A leucine set among the charged side chains of a helix was the most distinctive residue of the site studied here. It belonged to the target, ribosome-binding factor A from a Phycisphaerae bacterium.

Target sequence: MSIRTEKIGSLIRRIVSETLLREVSDPRIDGLVSITKVEVTADLREARVYVSLLGNKNPAPTVLEGLRSATHRFHRELKEQLTMRTVPHVSFHLDESLKKEADVLRKIDEAMGRVPPSEAADDPVADKD

Starting minibinder, 63 residues: QMTQAEKMKELFKEDPELGLEAERLFKRVFESDPDFNSPFIREFLKEIKEEKNKYVERLKKQQ

The two are predicted to dock like this:
């Protein structure tokens, strides 16, 4: 069920990604930044932009400050390209989901060595008698 | 002061292995949305793929 917030999040991800690639050159951003997901609040007032950092020598907080210094540029592009009366306020957050996902996959590989995926949902005796 | 797109192109020259990781990440990010249709992003991805291919060809020649 994609709702208005999912569509708006996808548009914001595209617009912010392009703006970052084309127009943002803050020296605190000393490597590459990628937008991995955008979560928009149900009231459409806030957009949480999750980023992944690659090749940055500066600490993540410093890189995020560089992104925040360009907030007016991101909002301008959103205002011009979105047809909304109220443009969500953008905030930047470090995306740690790839680390969590890798941990989950590693644990599944550990437990499963070849364990059938249906063990959680397997009930072969549910209908006896 | 370089934009992200300019940094990406230079990265393949200075640190090709990190360039490969970055190419994979940007490709994943932009291709995950089939409606994402920006001429700038398409050209950016095309240029990055060309840099990747040049690096791969250099590796083959060093074999």
């Amino acid at each position: 069920m994609s709702i208005r917030t999912e569509k708006i999040g996808s548009l914001i991800r595209r617009i912010v990604s392009e703006t970052l690639l084309r127009e943002v050159s803050d020296p605190r951003i000393d490597g590459l930044v990628s937008i991995t997901k955008v979560e928009v609040t149900a009231d459409l007032r806030e957009a949480r932009v999750y980023v992944s950092l690659l090749g940055n020598k500066n600490p993540a907080p410093t890189v995020l400050e560089g992104l925040r210094s360009a907030t007016h540029r991101f909002h301008r592009e959103l205002k011009e390209q979105l047809t909304m009366r109220t443009v969500p306020h953008v905030s930047f957050h470090l995306d740690e989901s790839l680390k969590k996902e890798a941990d989950v996959l590693r644990k599944i590989d550990e437990a499963m060595g070849r364990v059938p995926p249906s063990e959680a949902a397997d009930d072969p005796v549910a209908d006896k008698d | 002061q370089m934009t992200q797109a300019e940094k990406m192109k230079e990265l393949f020259k200075e640190d090709p292995e990190l360039g490969l990781e970055a190419e994979r990440l940007f490709k994943r990010v932009f291709e995950s949305d089939p409606d994402f249709n920006s001429p700038f992003i398409r050209e950016f991805l095309k240029e990055i793929k060309e840099e990747k291919n040049k690096y791969v060809e250099r590796l083959k020649k060093q074999q």

Every structure was predicted, and every statement about binding was drawn from those predictions, with nothing measured. Each mutant was compared with the template, meaning the best design up to that point. The starting design could not be placed on the target with confidence, so it had no dependable contacts.

## Mutant 1: M8D + I41Y

M8D + I41Y weakened the modelled interaction. The swaps put an acid in place of a methionine in the binder's first helix and an aromatic ring in place of an isoleucine in its third. Neither design docked reliably, so contacts could not explain the loss.

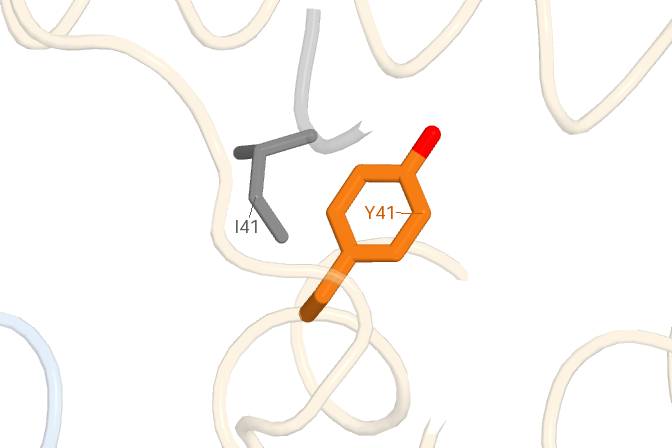
I41Y, with the old binder laid onto the new pose, the old side chain gray and the new one orange; target residues, blue in close-ups, were too distant to draw. Throughout, dashed lines are the polar contacts of just the one model drawn; some don't hold up in repeat predictions, and the text doesn't count them.

## Mutant 2: E21I + F36W

With E21I + F36W, the modelled interaction got weaker. The binder lost a negative charge from its second helix and gained a larger ring in the following loop. Its placement remained uncertain, and both swaps were dropped.

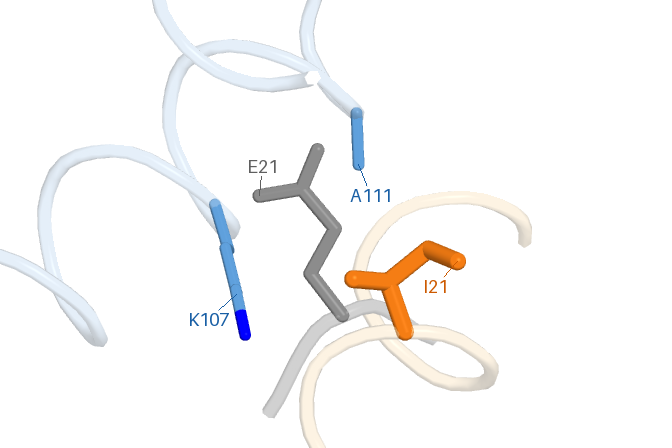
E21I near target K107 and A111, with the old binder laid onto the new pose.

## Mutant 3: Q4F + S38R

Q4F + S38R gave a weaker modelled interaction than the template. Phenylalanine removed a hydrogen-bonding amide from the binder's first helix, while arginine brought a long, positive side chain to the loop. Without a trustworthy pose, the cause stayed unclear.

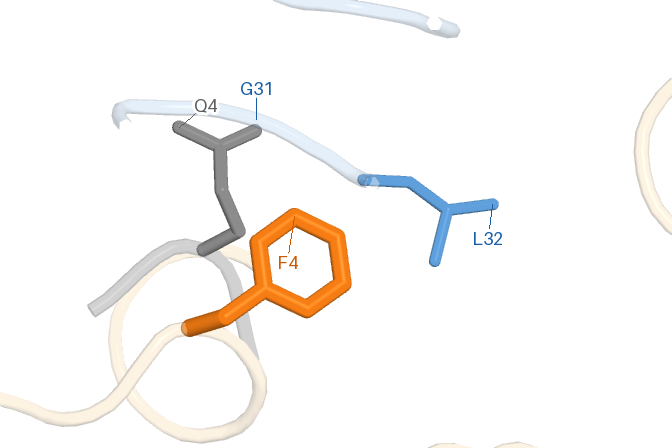
Q4F beside target G31 and L32, with the old binder superposed on the new pose.

## Mutant 4: L18Y + S38R

The modelled interaction was about the same after L18Y + S38R. The loop arginine now accompanied a tyrosine in the binder's second helix. The contrast with mutant 3 hinted that Q4F had been the harmful swap there, although L18Y might instead have offset a cost of the arginine. The template was kept.

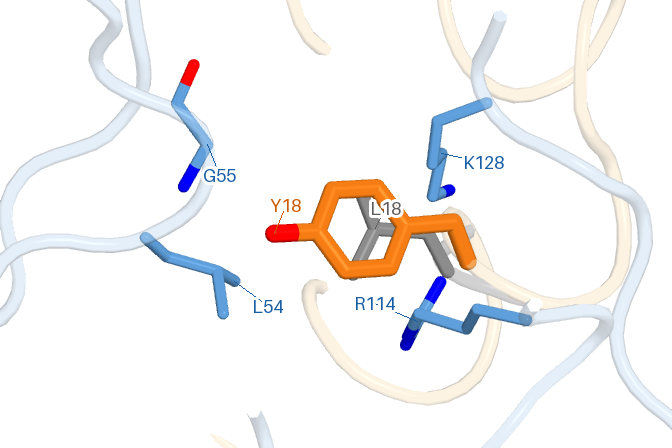
L18Y with target L54, G55, R114 and K128, the old binder laid onto the new pose.

## Mutant 5: D35E + F40D

D35E + F40D left the modelled interaction essentially unchanged and was not adopted. One swap lengthened an acid in the binder's loop, and the other replaced a ring in its third helix with a carboxylate. Because docking was still unreliable, this tolerance said little about what either position would need in a settled interface.

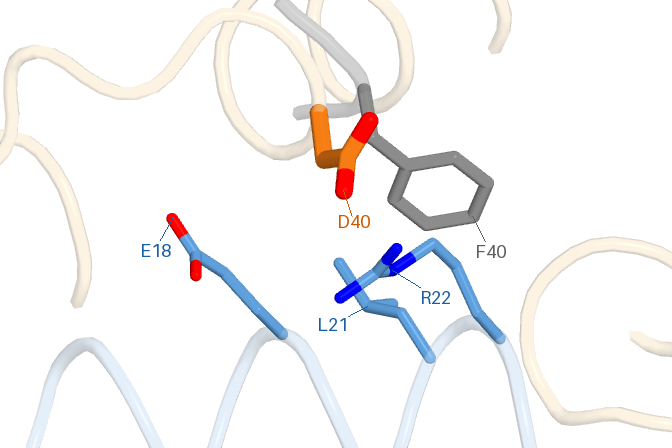
F40D with target E18, L21 and R22.

## Mutant 6: F30N + S38N

A weaker modelled interaction followed F30N + S38N. Asparagine offers much less nonpolar surface than phenylalanine and is a poorer helix former, which may have mattered in the binder's second helix. No dependable contacts were available to test that idea.

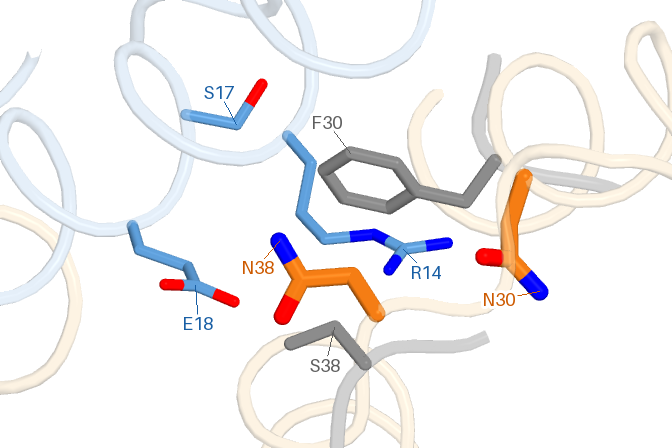
S38N and F30N near target R14, S17 and E18, with the old binder overlaid on the new pose.

## Mutant 7: V29Q + S38H

V29Q + S38H made little difference to the modelled interaction. A polar amide in the binder's second helix and an imidazole in its loop left the docking unresolved, and the template stood.

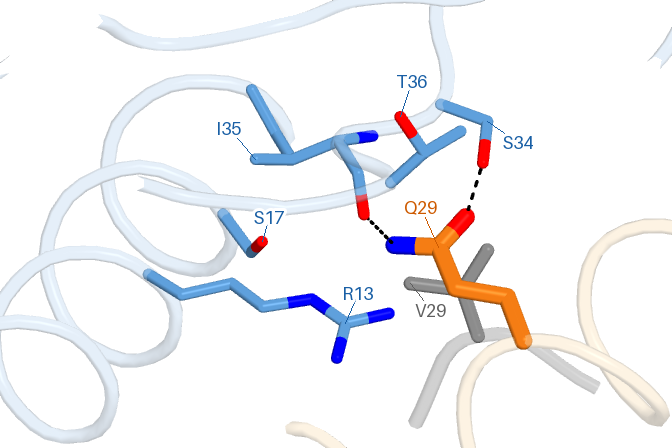
V29Q among target R13, S17, S34, I35 and T36.

## Mutant 8: S38Y + F40D

With S38Y + F40D, the modelled interaction held roughly level. The binder gained a ring in its loop and lost one from its third helix. The effects could have been small or could have cancelled, and neither swap was retained.

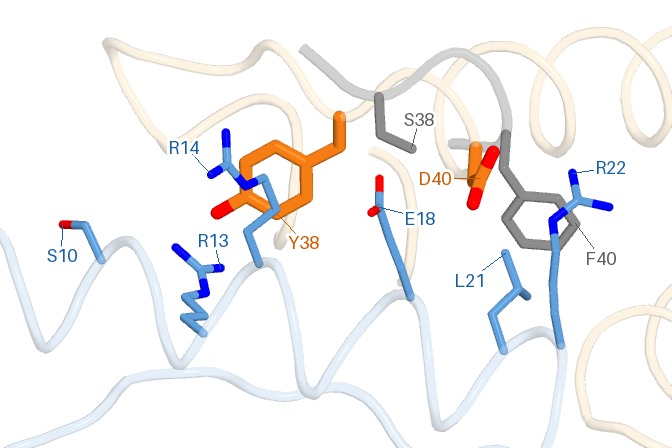
F40D and S38Y with target S10, R13, R14, E18, L21 and R22.

## Mutant 9: K7E + F44I

K7E + F44I made the modelled interaction weaker. The pair reversed a charge in the binder's first helix and traded a ring for a smaller, branched side chain in its third. The poses were too uncertain to show which change mattered.

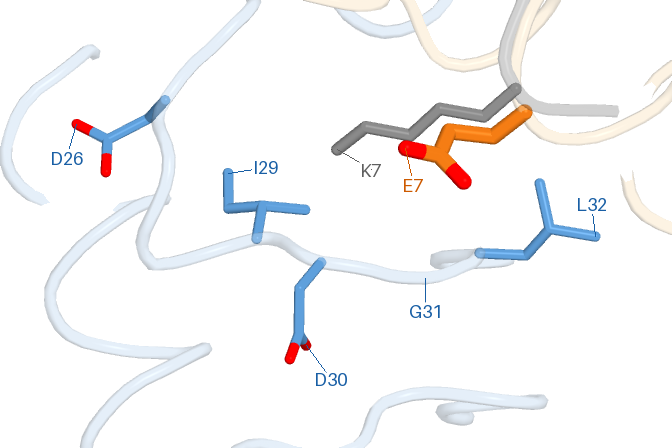
K7E near target D26, I29, D30, G31 and L32.

## Mutant 10: Q4N + V29I

The modelled interaction weakened with Q4N + V29I. Both swaps were conservative, shortening the binder's amide by one carbon and enlarging its valine by one. No reliable contacts accounted for the result, and the starting design remained the template.

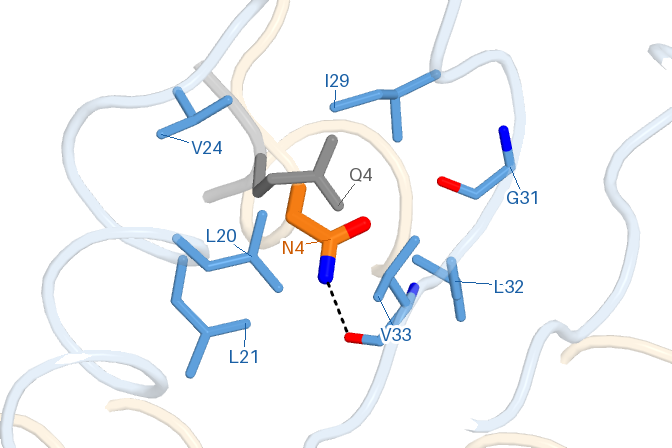
Q4N surrounded by target L20, L21, V24, I29, G31, L32 and V33.

## Mutant 11: M8S + L25I

M8S + L25I strengthened the modelled interaction and became the template. The binder now took a confident position on the target. Its S8, in the first helix, rested against L32 on a target strand, whereas its I25, in the second helix, made no consistent target contact.

Replacing a long methionine with a small serine may have let the first helix approach the strand more closely. Neither swap was tried alone, however, and the isoleucine could have contributed through the binder's own packing.

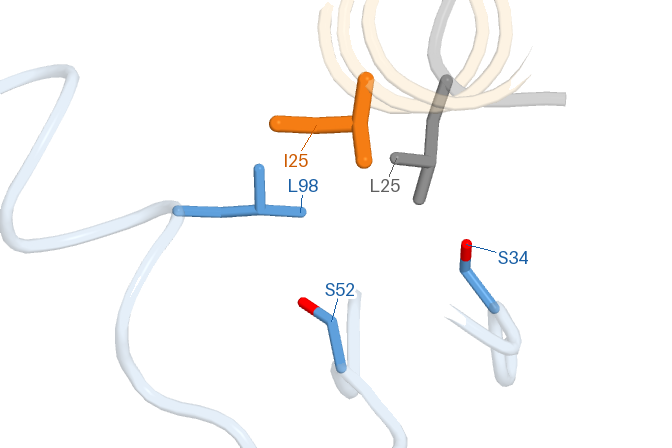
L25I with target S34, S52 and L98.

## Mutant 12: F26Y + D35E

After F26Y + D35E, the modelled interaction was far stronger, and both swaps were carried forward. In the binder's second helix, F26 had lain against target L32 and S34, but Y26 met the helical leucine, target L21, instead. Binder position 35 had no persistent target contact before or after. Elsewhere, the backbone of binder V29 gained a hydrogen bond to target R14.

The added hydroxyl may have favored a different seating of the ring, where it could cover the leucine's nonpolar surface. The contacts thus pointed toward F26Y, though they did not exclude a contribution from D35E.

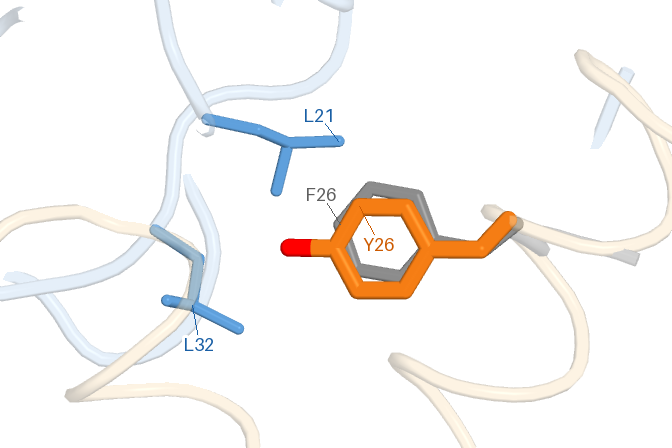
F26Y with target L21 and L32, the old binder laid onto the new pose.

## Mutant 13: Q1H + T3N

Q1H + T3N made the modelled interaction far weaker and was discarded. At the binder's N terminus, H1 touched target S25 and P27 just as Q1 had. Binder T3 had hydrogen-bonded to the backbone of target L21 and leaned on R22; N3 touched both residues but bonded to the R22 backbone instead.

Binder Q4 lost its packing against target V33, and the bond from binder V29 to target R14 disappeared. New hydrogen bonds joined binder Q4 to the target backbone at L21 and G31, and binder Y26 to that at V33. These evidently did not compensate, perhaps because the original terminus had seated the first helix more snugly.

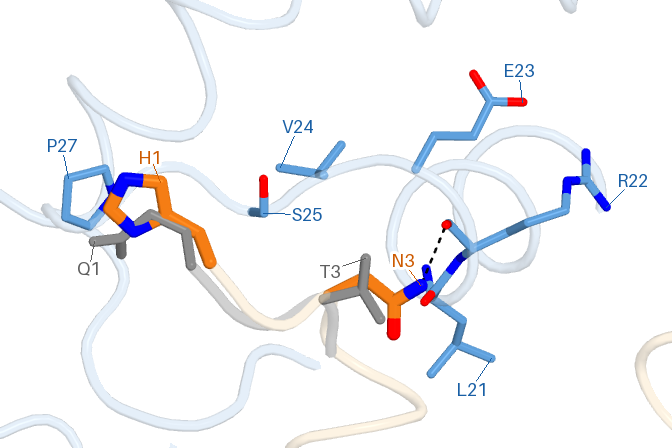
T3N and Q1H along target L21, R22, E23, V24, S25 and P27.

## Mutant 14: F36Y + S38V

F36Y + S38V produced a stronger modelled interaction and became the template, with a shift in pose. In the binder's loop, F36 had rested on target R14, while Y36 lay against both R13 and R14 and hydrogen-bonded to R13 and S17. Binder V38 gave up the serine's hydrogen bond to target E18 and packed against R14.

Binder E35, inherited from mutant 12, now reached target L11 and R14 and formed a salt bridge with the latter. Binder V29 lost its bond to target R14, and binder F30 and I41 parted from target S17 and E18, respectively. Arginine has a nonpolar stem and a charged tip, so surrounding R14 with both hydrophobic groups and an acid plausibly outweighed those losses.

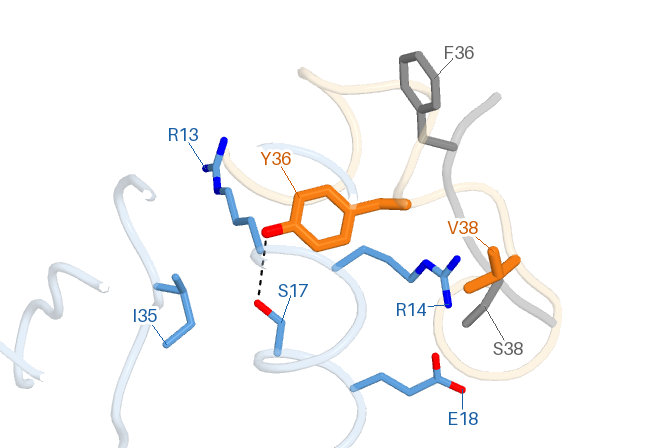
F36Y and S38V near target R13, R14, S17, E18 and I35, with the old binder laid onto the new pose.

## Mutant 15: Q4E + F40W

The modelled interaction became far weaker with Q4E + F40W, and the template was kept. Binder Q4 had nestled among target L20, L21, L32 and V33, with a hydrogen bond to the V33 backbone. Binder F40 had covered target E18, L21 and R22. The mutant could no longer be docked with confidence.

Glutamate would bring a charge into a largely nonpolar pocket and lacks glutamine's side-chain hydrogen-bond donor, while tryptophan might crowd the target helix. Either could have caused the loss.

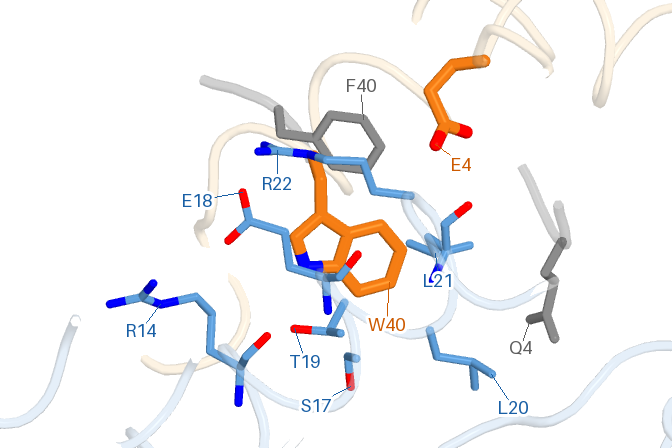
Q4E and F40W near target R14 and S17 through R22, with the mutant laid onto the template's pose.

## Mutant 16: A5R + Y36F

A5R + Y36F strengthened the modelled interaction, and both swaps were kept. In the binder's first helix, R5 preserved the backbone-to-backbone hydrogen bond with target L21 but lost the alanine's packing there. The restored binder F36 lay against target R13, R14 and S17 without the tyrosine's hydrogen bonds, and binder I41 regained contact with target E18.

The hydroxyl at position 36 therefore seemed dispensable, suggesting that S38V may have mattered more in mutant 14. The contacts did not clearly explain the present gain or assign it to either swap.

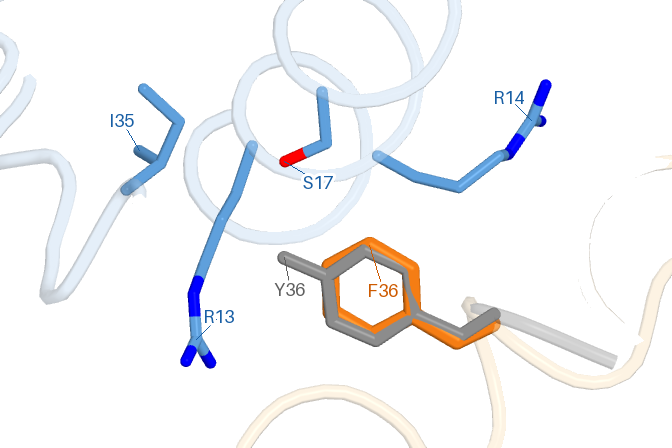
Y36F with target R13, R14, S17 and I35.

## The final design

Mutant 16 was the best design overall, with a confidently predicted interface and a far stronger modelled interaction than the start. Its net changes were A5R + M8S + L25I + F26Y + D35E + S38V.

Final sequence: QMTQREKSKELFKEDPELGLEAERIYKRVFESDPEFNVPFIREFLKEIKEEKNKYVERLKKQQ

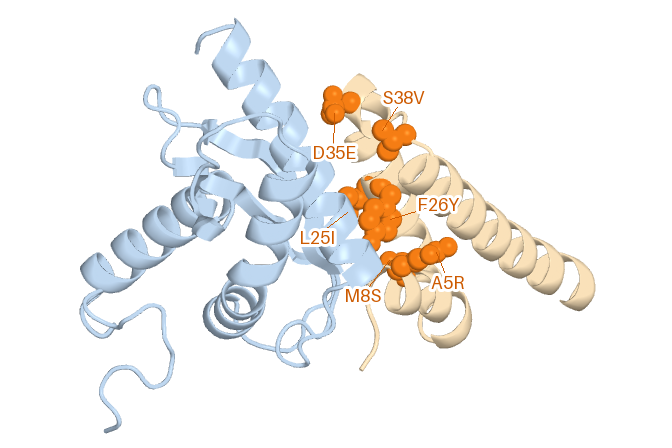
The whole final complex, with the target pale blue, the binder pale orange and side chains that differed from the start as orange spheres.

## What the target wanted

The predictions favored aromatic cover for target L21, supplied by binder Y26, F30, F40 and F44. They also favored an N-terminal segment hydrogen-bonded to the target backbone: binder T3 and the R5 backbone to L21, binder Q4 to V33, and binder K7 to I29 and G31. Aliphatic side chains extended the interface, with binder L11 on target L32 and binder L18 and I25 on target L54. A small residue at binder position 8 accompanied the first confident pose.

Around target R14, the models preferred a loop combining an acid at position 35, a ring at 36 and a small hydrophobic residue at 38. Binder E35 ultimately formed salt bridges with both target K7 and R14, while binder D33 hydrogen-bonded to target S10.

The predictions argued most against disturbing the binder's N-terminal segment. Both large losses involved it, and every mutant replacing Q4, whether with phenylalanine, asparagine or glutamate, had a weaker modelled interaction. Reversing the charge of binder K7, removing the ring at 30 or 44, and enlarging the ring at 40 also accompanied losses. All swaps came in pairs, so these preferences for individual positions remained inferences.